# Mutations in a nanobody modelled against a Nocardia Kre9/Knh1-like protein

The target is a yeast cell wall synthesis Kre9/Knh1-like N-terminal domain-containing protein from Nocardia.

Target sequence: MRKVMERLQSLLRRVDALLRKPNVATTLSPDSILLTAPEEGDVWRVGDTVEVSWRVIGVTGHPLDVTLVHGRGRKIEDVAVLAARIPARDLSVRVIVPEVPAGQEYAVALVSSDPTEIRSRRFSISN

Starting nanobody, numbered sequentially: EVQLVESGGGLVQAGGSLRLSCVASGISLKSDRLAWYRQPPGNERDWVATISKVKIGYADSVKGRFTVSRDNAKNTLYLQMNSLEPEDTATYYCWDRSDDIWGQGTLVTVSS

A model of the two together, with the target as the first chain:
């Protein structure tokens, strides 16, 4: 089951690359990583300990920085580093929600040493 | 139409220095994350350096020799390259995360 799933996802990724631009703005080396938390619409509260989690679909040996970003498209910006140099094999990390403005349009980005990144869907931070 | 234009490349002897510039034409550089990449002849594009509001990072091969910086007033991203080695020979590209665009590149050749 798991090996069949991994093979299928690798094939789908190859098809995606042929049909549109490569994920240049995402991680080239760990593009086999899928964020599973936070999910779209989640609400984090400043000061709480929360979990960032992901799945590894392919092979990656590079550690990950976990960053908080805000905004979309041309207005996206890095807001904080939540954790640094986390082994991808850990599949999750617990982080403290930093003191940032309450609002919507937050996301988590996983970034290897290659600055391309994989981002979660958007969520909110409250006080 | 937004374009990134790199400049400052050229021929330099090993041990020398160059400063590369990247200027956006059409609109200002608005992205908080900008990066330099390089493509050695016949090889894939490699990451060199990244600068954002919260982070500056370098590839291990260039740490201590290269410095990335930005001047928002001049709408320019810089790469100061010191102690150049022949292995630094490549076409250097800047990248803007917000628009996911690349410049045309500037060639750096380091002779021994």
């Amino acid at each position: 089951m798991r090996k069949v799933m991994e093979r299928l996802q690798s094939l789908l990724r190859r098809v995606d690359a042929l049909l549109r631009k490569p994920n240049v703005a995402t991680t080239l080396s760990p593009d086999s990583i899928l964020l599973t938390a936070p999910e779209e619409g989640d609400v984090w509260r400043v000061g709480d300990t929360v979990e960032v989690s992901w799945r590894v679909i392919g092979v990656t040996g590079h550690p990950l920085d976990v960053t908080l970003v805000h905004g979309r498209g041309r207005k996206i910006e890095d807001v904080a580093v939540l954790a640094a140099r986390i082994p991808a094999r850990d599949l999750s990390v617990r982080v403290i929600v930093p003191e940032v403005p309450a609002g919507q349009e937050y996301a988590v980005a996983l970034v290897s040493s290659d600055p391309t990144e994989i981002r979660s869907r958007r969520f909110s931070i409250s006080n | 139409e937004v374009q990134l234009v790199e400049s400052g490349g050229g021929l330099v002897q090993a041990g020398g220095s160059l400063r590369l510039s990247c200027v956006a034409s059409g609109i200002s550089l608005k992205s908080d994350r900008l990066a330099w990449y390089r493509q050695p002849p016949g090889n894939e594009r490699d990451w060199v350096a990244t600068i954002s509001k919260v982070k500056i990072g370098y590839a291990d091969s260039v740490k201590g020799r290269f410095t990335v910086s930005r001047d928002n007033a001049k709408n320019t991203l810089y790469l100061q390259m010191n102690s150049l080695e022949p292995e630094d020979t490549a076409t250097y590209y800047c990248w803007d995360r917000s628009d996911d665009i690349w410049g045309q590149g500037t060639l750096v050749t380091v002779s021994s």

All structures and binding outcomes below are computed, and none is measured.

## Trial 1: Ser52Ala

The Ser52Ala variant is predicted to bind less strongly than the starting design, which remains the reference. In CDR2, Ser52 packs against target Asp78 and hydrogen-bonds to it. Alanine lacks the necessary hydroxyl, a plausible cause, although the variant's placement is too uncertain to assign contacts.

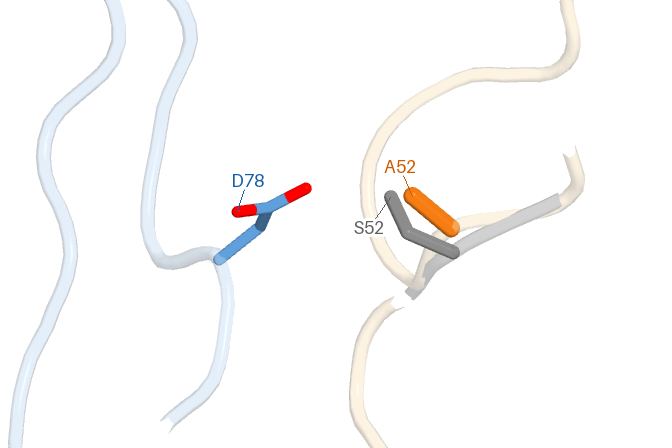
Ser52Ala overlaid on the earlier pose near target Asp78, with the old side chain gray, the new one orange and target residues blue. Each close-up shows one of several predicted models, with close polar atoms joined by dashes; the text counts only contacts that most of the models share.

## Trial 2: Arg33Lys+Asp99Tyr

When Arg33Lys+Asp99Tyr is modelled, the complex is stabilized, and this variant becomes the reference. In CDR1, Lys33 keeps the arginine's salt bridge to target Glu117 but loses its links to Asp78 and the Pro115 backbone. In CDR3, Tyr99 still packs on target Arg74, without the aspartate's salt bridge. These losses do not explain the gain, and neither mutation is isolated here.

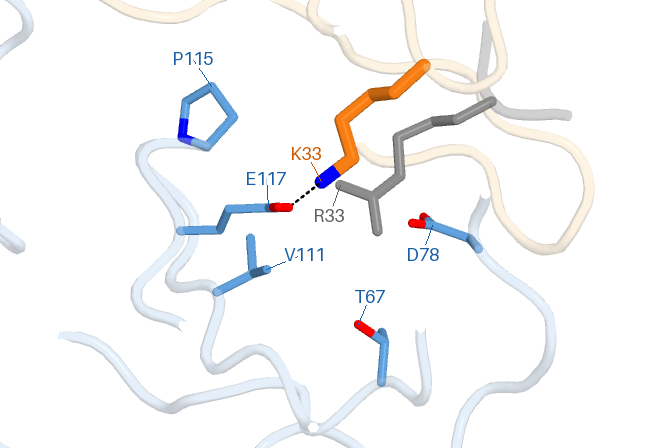
Arg33Lys beside target Asp78, Pro115 and Glu117.

## Trial 3: Ser98Asn

With Ser98Asn, the binder is predicted to rank far above the reference, which it replaces. CDR3 Ser98 only rests against target Arg74, whereas asparagine also hydrogen-bonds to the backbone of Arg74 and Ile76. Its longer amide side chain appears to reach main-chain groups in this loop that serine cannot. Binder Lys33 also gains packing on target Pro115.

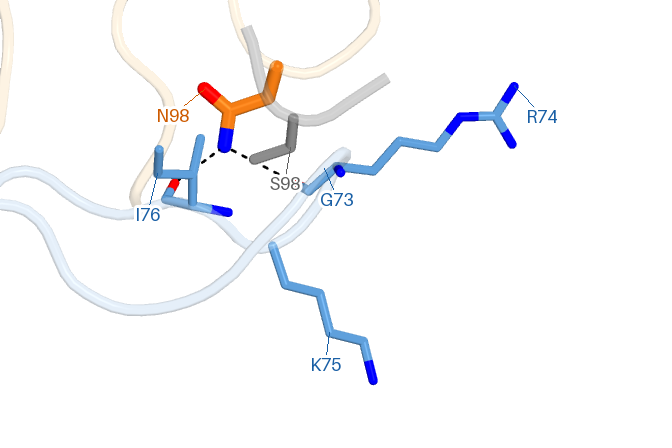
Ser98Asn at the target loop from Gly73 to Ile76.

## Trial 4: Arg97Asn

The Arg97Asn variant's predicted engagement with the target fades sharply, so the mutation is dropped. CDR3 Arg97 forms salt bridges with target Asp78 and Glu117, while the shorter, neutral asparagine makes no lasting contact. Pairing with these acids evidently outweighs any repulsion from nearby target Arg119.

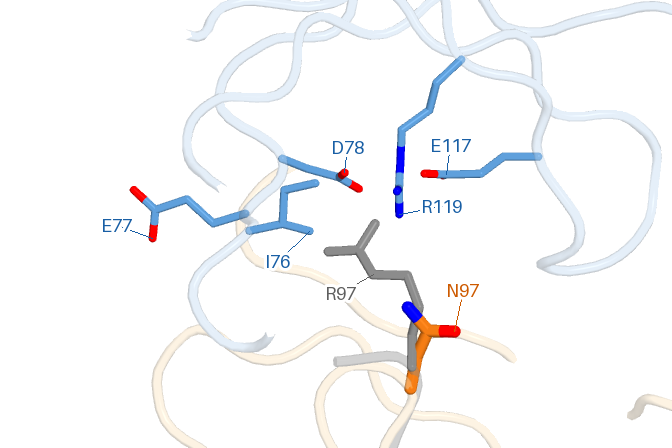
Arg97Asn near target Asp78, Glu117 and Arg119.

## Trial 5: Lys33Arg+Ser52Asn

Modelled with the target, Lys33Arg+Ser52Asn seems a much weaker binder and is not kept. Arg33 adds a salt bridge to target Asp78 but lacks the packing and backbone hydrogen bond that Lys33 now makes at Pro115. Asn52 preserves the serine's contacts with Asp78. Binder Ser31 gains a hydrogen bond to target Glu77, while binder Arg45 leaves target Val24. The loss cannot be apportioned between the mutations.

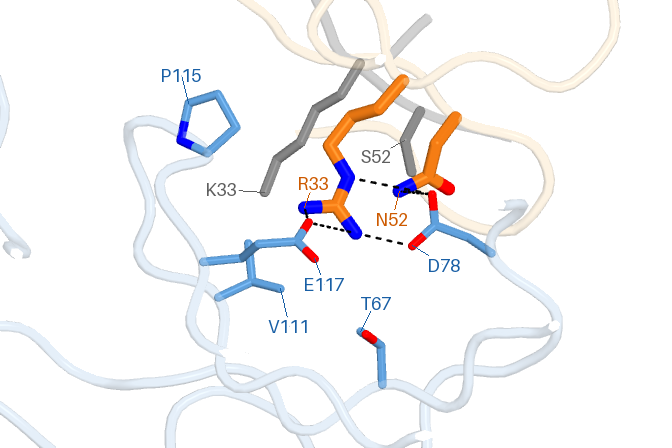
Lys33Arg+Ser52Asn with target Asp78, Pro115 and Glu117.

## Trial 6: Arg97Lys+Asn98Lys

The Arg97Lys+Asn98Lys variant is expected to bind far less strongly, leaving the reference unchanged. No reliable pose emerges. Lys97 retains the charge but not the broad guanidinium group that spans target Asp78 and Glu117. Lys98 replaces the backbone-binding amide with a positive charge near target Arg74. Either could be responsible.

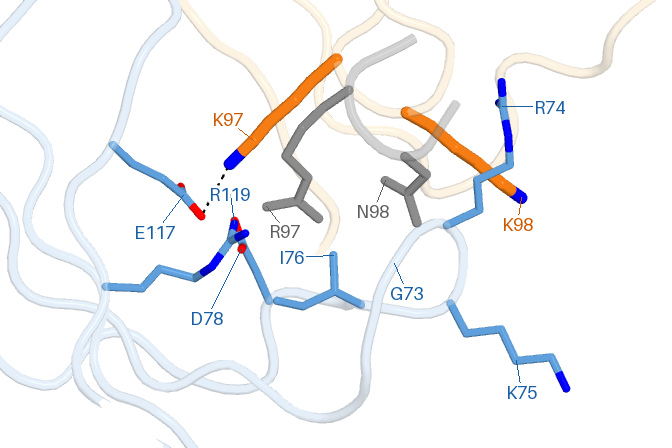
Arg97Lys+Asn98Lys near target Arg74, Ile76, Asp78 and Glu117.

## Trial 7: Lys55Arg

When Lys55Arg is modelled, the complex is strongly destabilized, and CDR2 keeps its lysine. Arginine maintains the salt bridge to target Asp65 and adds packing on Val81. However, binder Lys33 and Trp47 lose contact with target Pro115, and binder Asp32 moves against target Glu77 and Asp78, gaining a backbone hydrogen bond but approaching like charge. The bulkier residue may improve its own site at the expense of the wider fit.

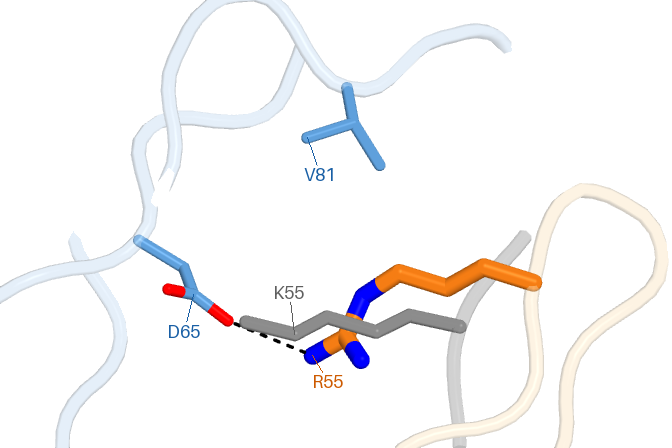
Lys55Arg beside target Asp65 and Val81.

## Trial 8: Ser52Ala+Trp95Tyr

With Ser52Ala+Trp95Tyr, the binder is predicted to fall far below the reference, and both mutations are discarded. The serine hydroxyl facing target Asp78 is removed, and the CDR3 ring that packs on target Pro115 shrinks. The resulting pose is uncertain. Because Ser52Ala alone is unfavorable in trial 1, the contribution of Tyr95 is unclear.

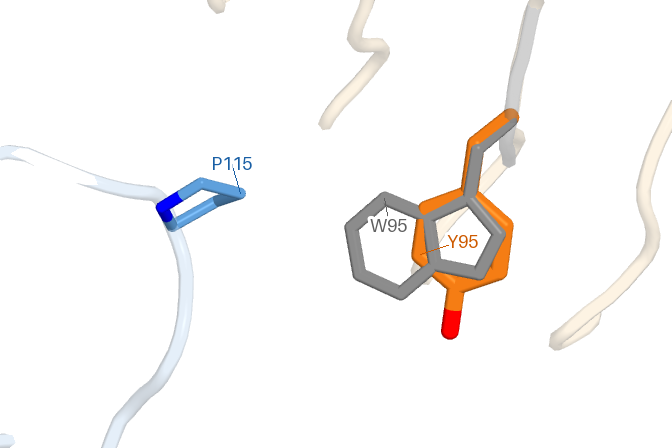
Trp95Tyr overlaid on the earlier pose beside target Pro115.

## Trial 9: Lys33Arg

The Lys33Arg variant's computed engagement weakens, and Lys33 stays. Arginine pairs with target Asp78 as well as Glu117 and packs on Val111, but gives up the packing and backbone hydrogen bond at Pro115. Binder Trp95 also loses that proline. A close fit around Pro115 thus appears to matter more than an added salt bridge.

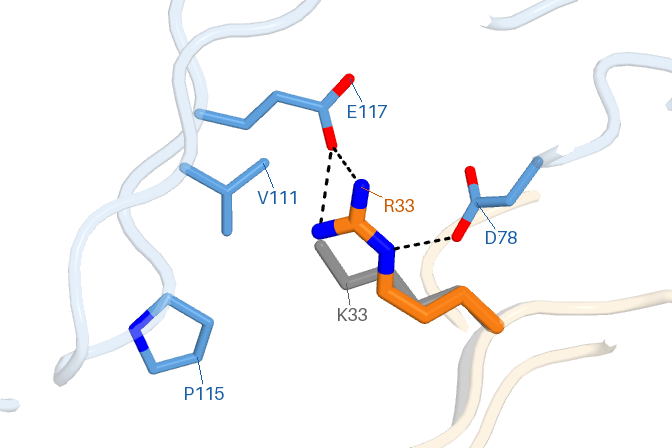
Lys33Arg among target Asp78, Val111, Pro115 and Glu117.

## Trial 10: Ser31Met+Ser52Arg

In the model, Ser31Met+Ser52Arg appears a much poorer binder and is set aside. CDR1 Ser31 only grazes target Ile76 and Glu77, whereas Ser52 sits directly against Asp78. Arginine may be too large there despite its complementary charge, but without a dependable pose neither mutation can be singled out.

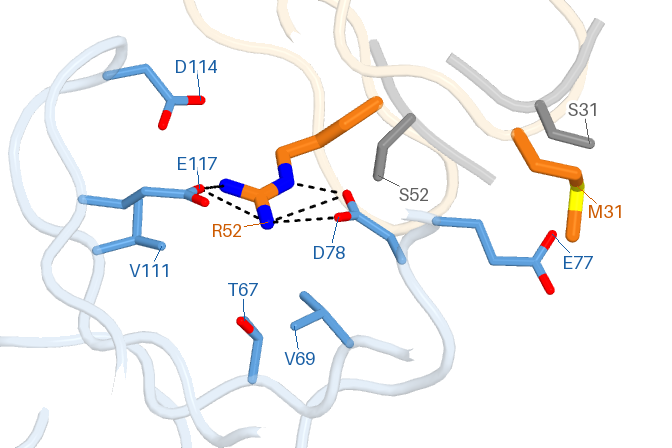
Ser31Met+Ser52Arg near target Glu77, Asp78, Val111 and Glu117.

## Trial 11: Arg97Ser+Tyr99Asn

The Arg97Ser+Tyr99Asn variant is predicted to bind much less strongly, and the reference stands. Ser97 has no stable contact in place of the salt bridges to target Asp78 and Glu117, and Asn99 only brushes Arg74. The binder shifts, pulling its Lys33 from target Pro115 and its Tyr37 from target Val24. Given trial 4, losing Arg97 may suffice to explain the decline.

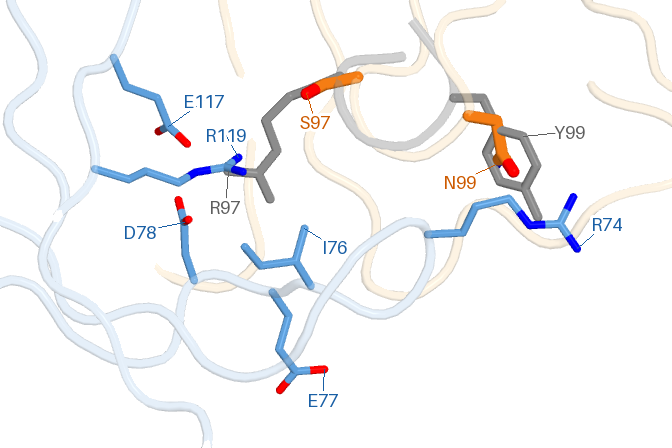
Arg97Ser+Tyr99Asn with target Arg74, Asp78 and Glu117.

## Trial 12: Val54Ala+Arg97Ala

When Val54Ala+Arg97Ala is modelled, the complex is greatly destabilized, so neither mutation is retained. CDR2 Val54 lies along the target strand from Asp78 to Val81. Alanine offers less surface there and, at position 97, no charge for target Asp78 and Glu117. The variant cannot be placed with confidence, and the cost of Val54Ala alone is unknown.

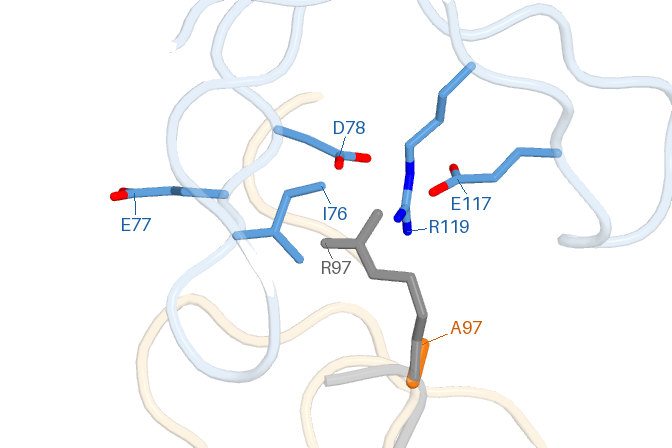
Arg97Ala overlaid on the earlier pose near target Asp78, Glu117 and Arg119.

## Trial 13: Tyr99Asp

With Tyr99Asp, the binder is expected to rank far below the reference, which keeps Tyr99. Aspartate trades packing on target Arg74 for a salt bridge, and the pose shifts. Binder Lys33 loses target Pro115, binder Ser52 loses its packing on target Asp78, and binder Asp32 approaches Glu77 and the like-charged Asp78. An exposed ion pair seems a poor substitute for a ring lying against the arginine.

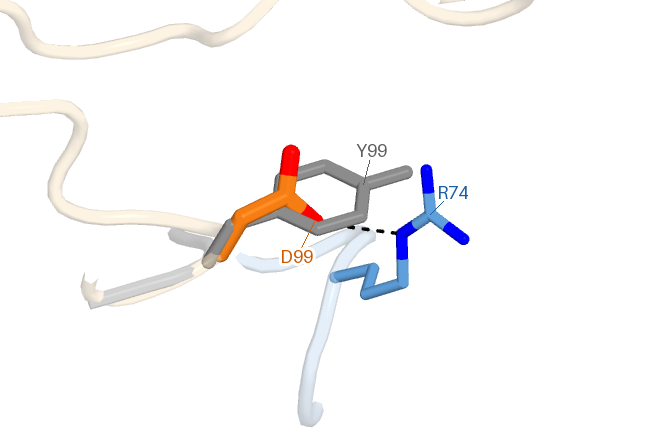
Tyr99Asp beside target Arg74, with the old binder overlaid on the new pose.

## Trial 14: Tyr99Arg

The Tyr99Arg variant's modelled hold on the target loosens, and tyrosine is again retained. Arginine still packs on target Arg74, and binder Arg97 gains packing on target Glu117. The decline, milder than with aspartate, suggests that packing helps here but is best supplied by an uncharged ring.

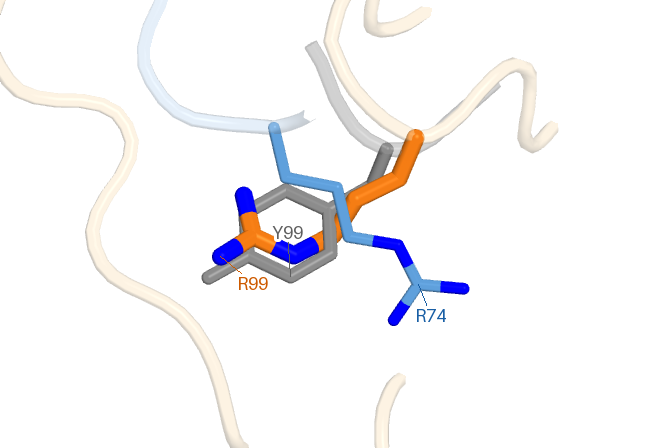
Tyr99Arg beside target Arg74.

## Trial 15: Ala35Thr+Ser52Val

Modelled in complex, Ala35Thr+Ser52Val seems a far weaker binder and is not carried forward. CDR1 Ala35 lies just within reach of target Pro115, and valine cannot reproduce the hydrogen bond from Ser52 to target Asp78. Both replacements branch close to the backbone and could crowd the interface, but the pose is too doubtful to confirm this.

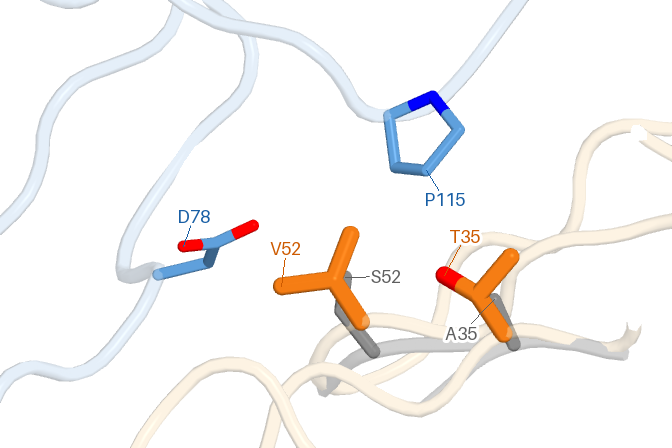
Ala35Thr+Ser52Val overlaid on the earlier pose near target Asp78 and Pro115.

## Trial 16: Ser31His+Thr50Trp

The Ser31His+Thr50Trp variant is predicted to bind more strongly and becomes the reference. Both original residues make only glancing contact. His31 now hydrogen-bonds to target Glu77, while Trp50 in CDR2 packs on Val111, Asp114 and Pro115 and hydrogen-bonds to the Ser113 backbone. Binder Ala35, Asp46 and Arg97 gain contacts with target Pro115, Ala25 and the Ile76 backbone, respectively. The larger side chains apparently fill unused space, though their separate contributions are unresolved.

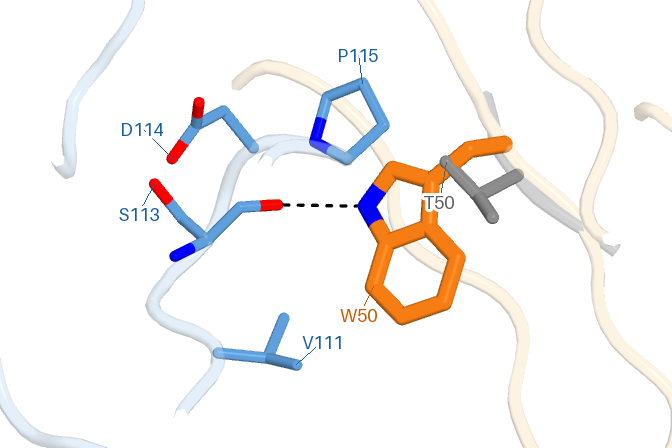
Thr50Trp against target Val111, Ser113, Asp114 and Pro115.

## Trial 17: Ser52Thr+Lys55Arg

When Ser52Thr+Lys55Arg is modelled, the complex is destabilized, and the reference is kept. Thr52 packs on target Asp78 as serine does, and Arg55 adds packing on Asp65 and Val81 to the existing salt bridge. Although binder His31 gains packing on target Glu77, the pose shifts: binder Ala35 leaves target Pro115, and framework Tyr37 and Arg45 leave target Val24. This echoes trial 7, but Thr52 may also contribute.

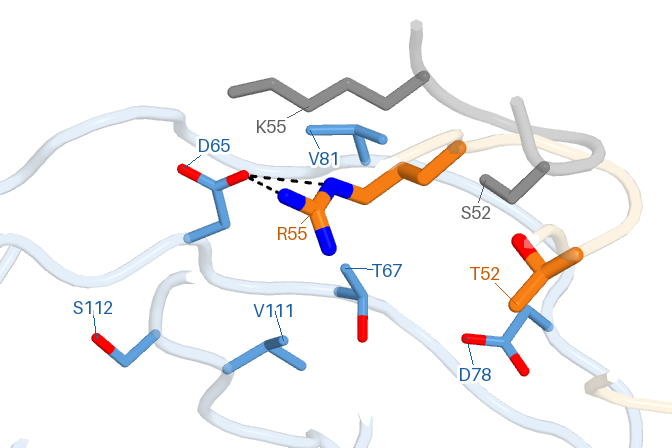
Ser52Thr+Lys55Arg near target Asp65, Asp78 and Val81.

## Final design and target preferences

The best design, from trial 16, carries Ser31His+Arg33Lys+Thr50Trp+Ser98Asn+Asp99Tyr. It is predicted to bind far more strongly than the starting nanobody, with a confidently modelled interface.

Final sequence: EVQLVESGGGLVQAGGSLRLSCVASGISLKHDKLAWYRQPPGNERDWVAWISKVKIGYADSVKGRFTVSRDNAKNTLYLQMNSLEPEDTATYYCWDRNYDIWGQGTLVTVSS

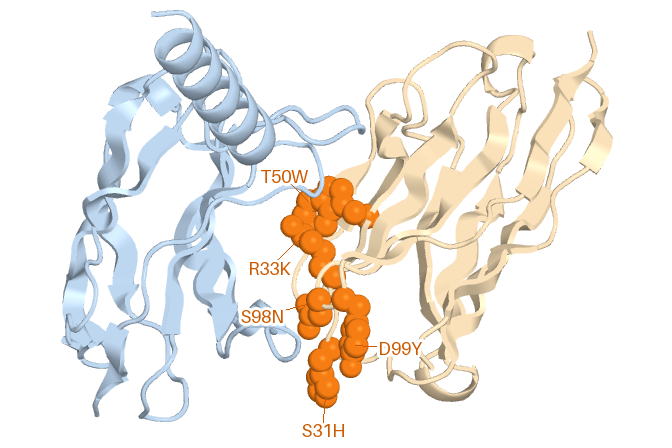
The final complex, with the target pale blue, the binder pale orange and side chains that differ from the start as orange spheres.

The predictions favor positive charge facing the target's acids: Arg97 between Asp78 and Glu117, Lys33 at Glu117, Lys53 at Glu77 and Lys55 at Asp65. At the target's Arg74–Ile76 loop, they favor an amide at binder position 98 to bond with the backbone and an aromatic ring at 99 to pack on Arg74.

Around target Pro115, the models favor close packing from binder Lys33, Ala35, Tyr37, Trp47 and Trp50, the last supported only together with His31, which bonds to target Glu77. Binder position 52 appears best left as a small, polar serine against target Asp78. Binder Val54 covers the adjoining target strand, and framework residues cover target Val24 and Ala25, although these contacts are not tested individually.

The predictions disfavor replacing Arg97 or Ser52, exchanging lysine for arginine at 33 or 55, and placing either charge at 99. An added salt bridge or local contact appears not to pay when it loosens the binder's fit around target Pro115.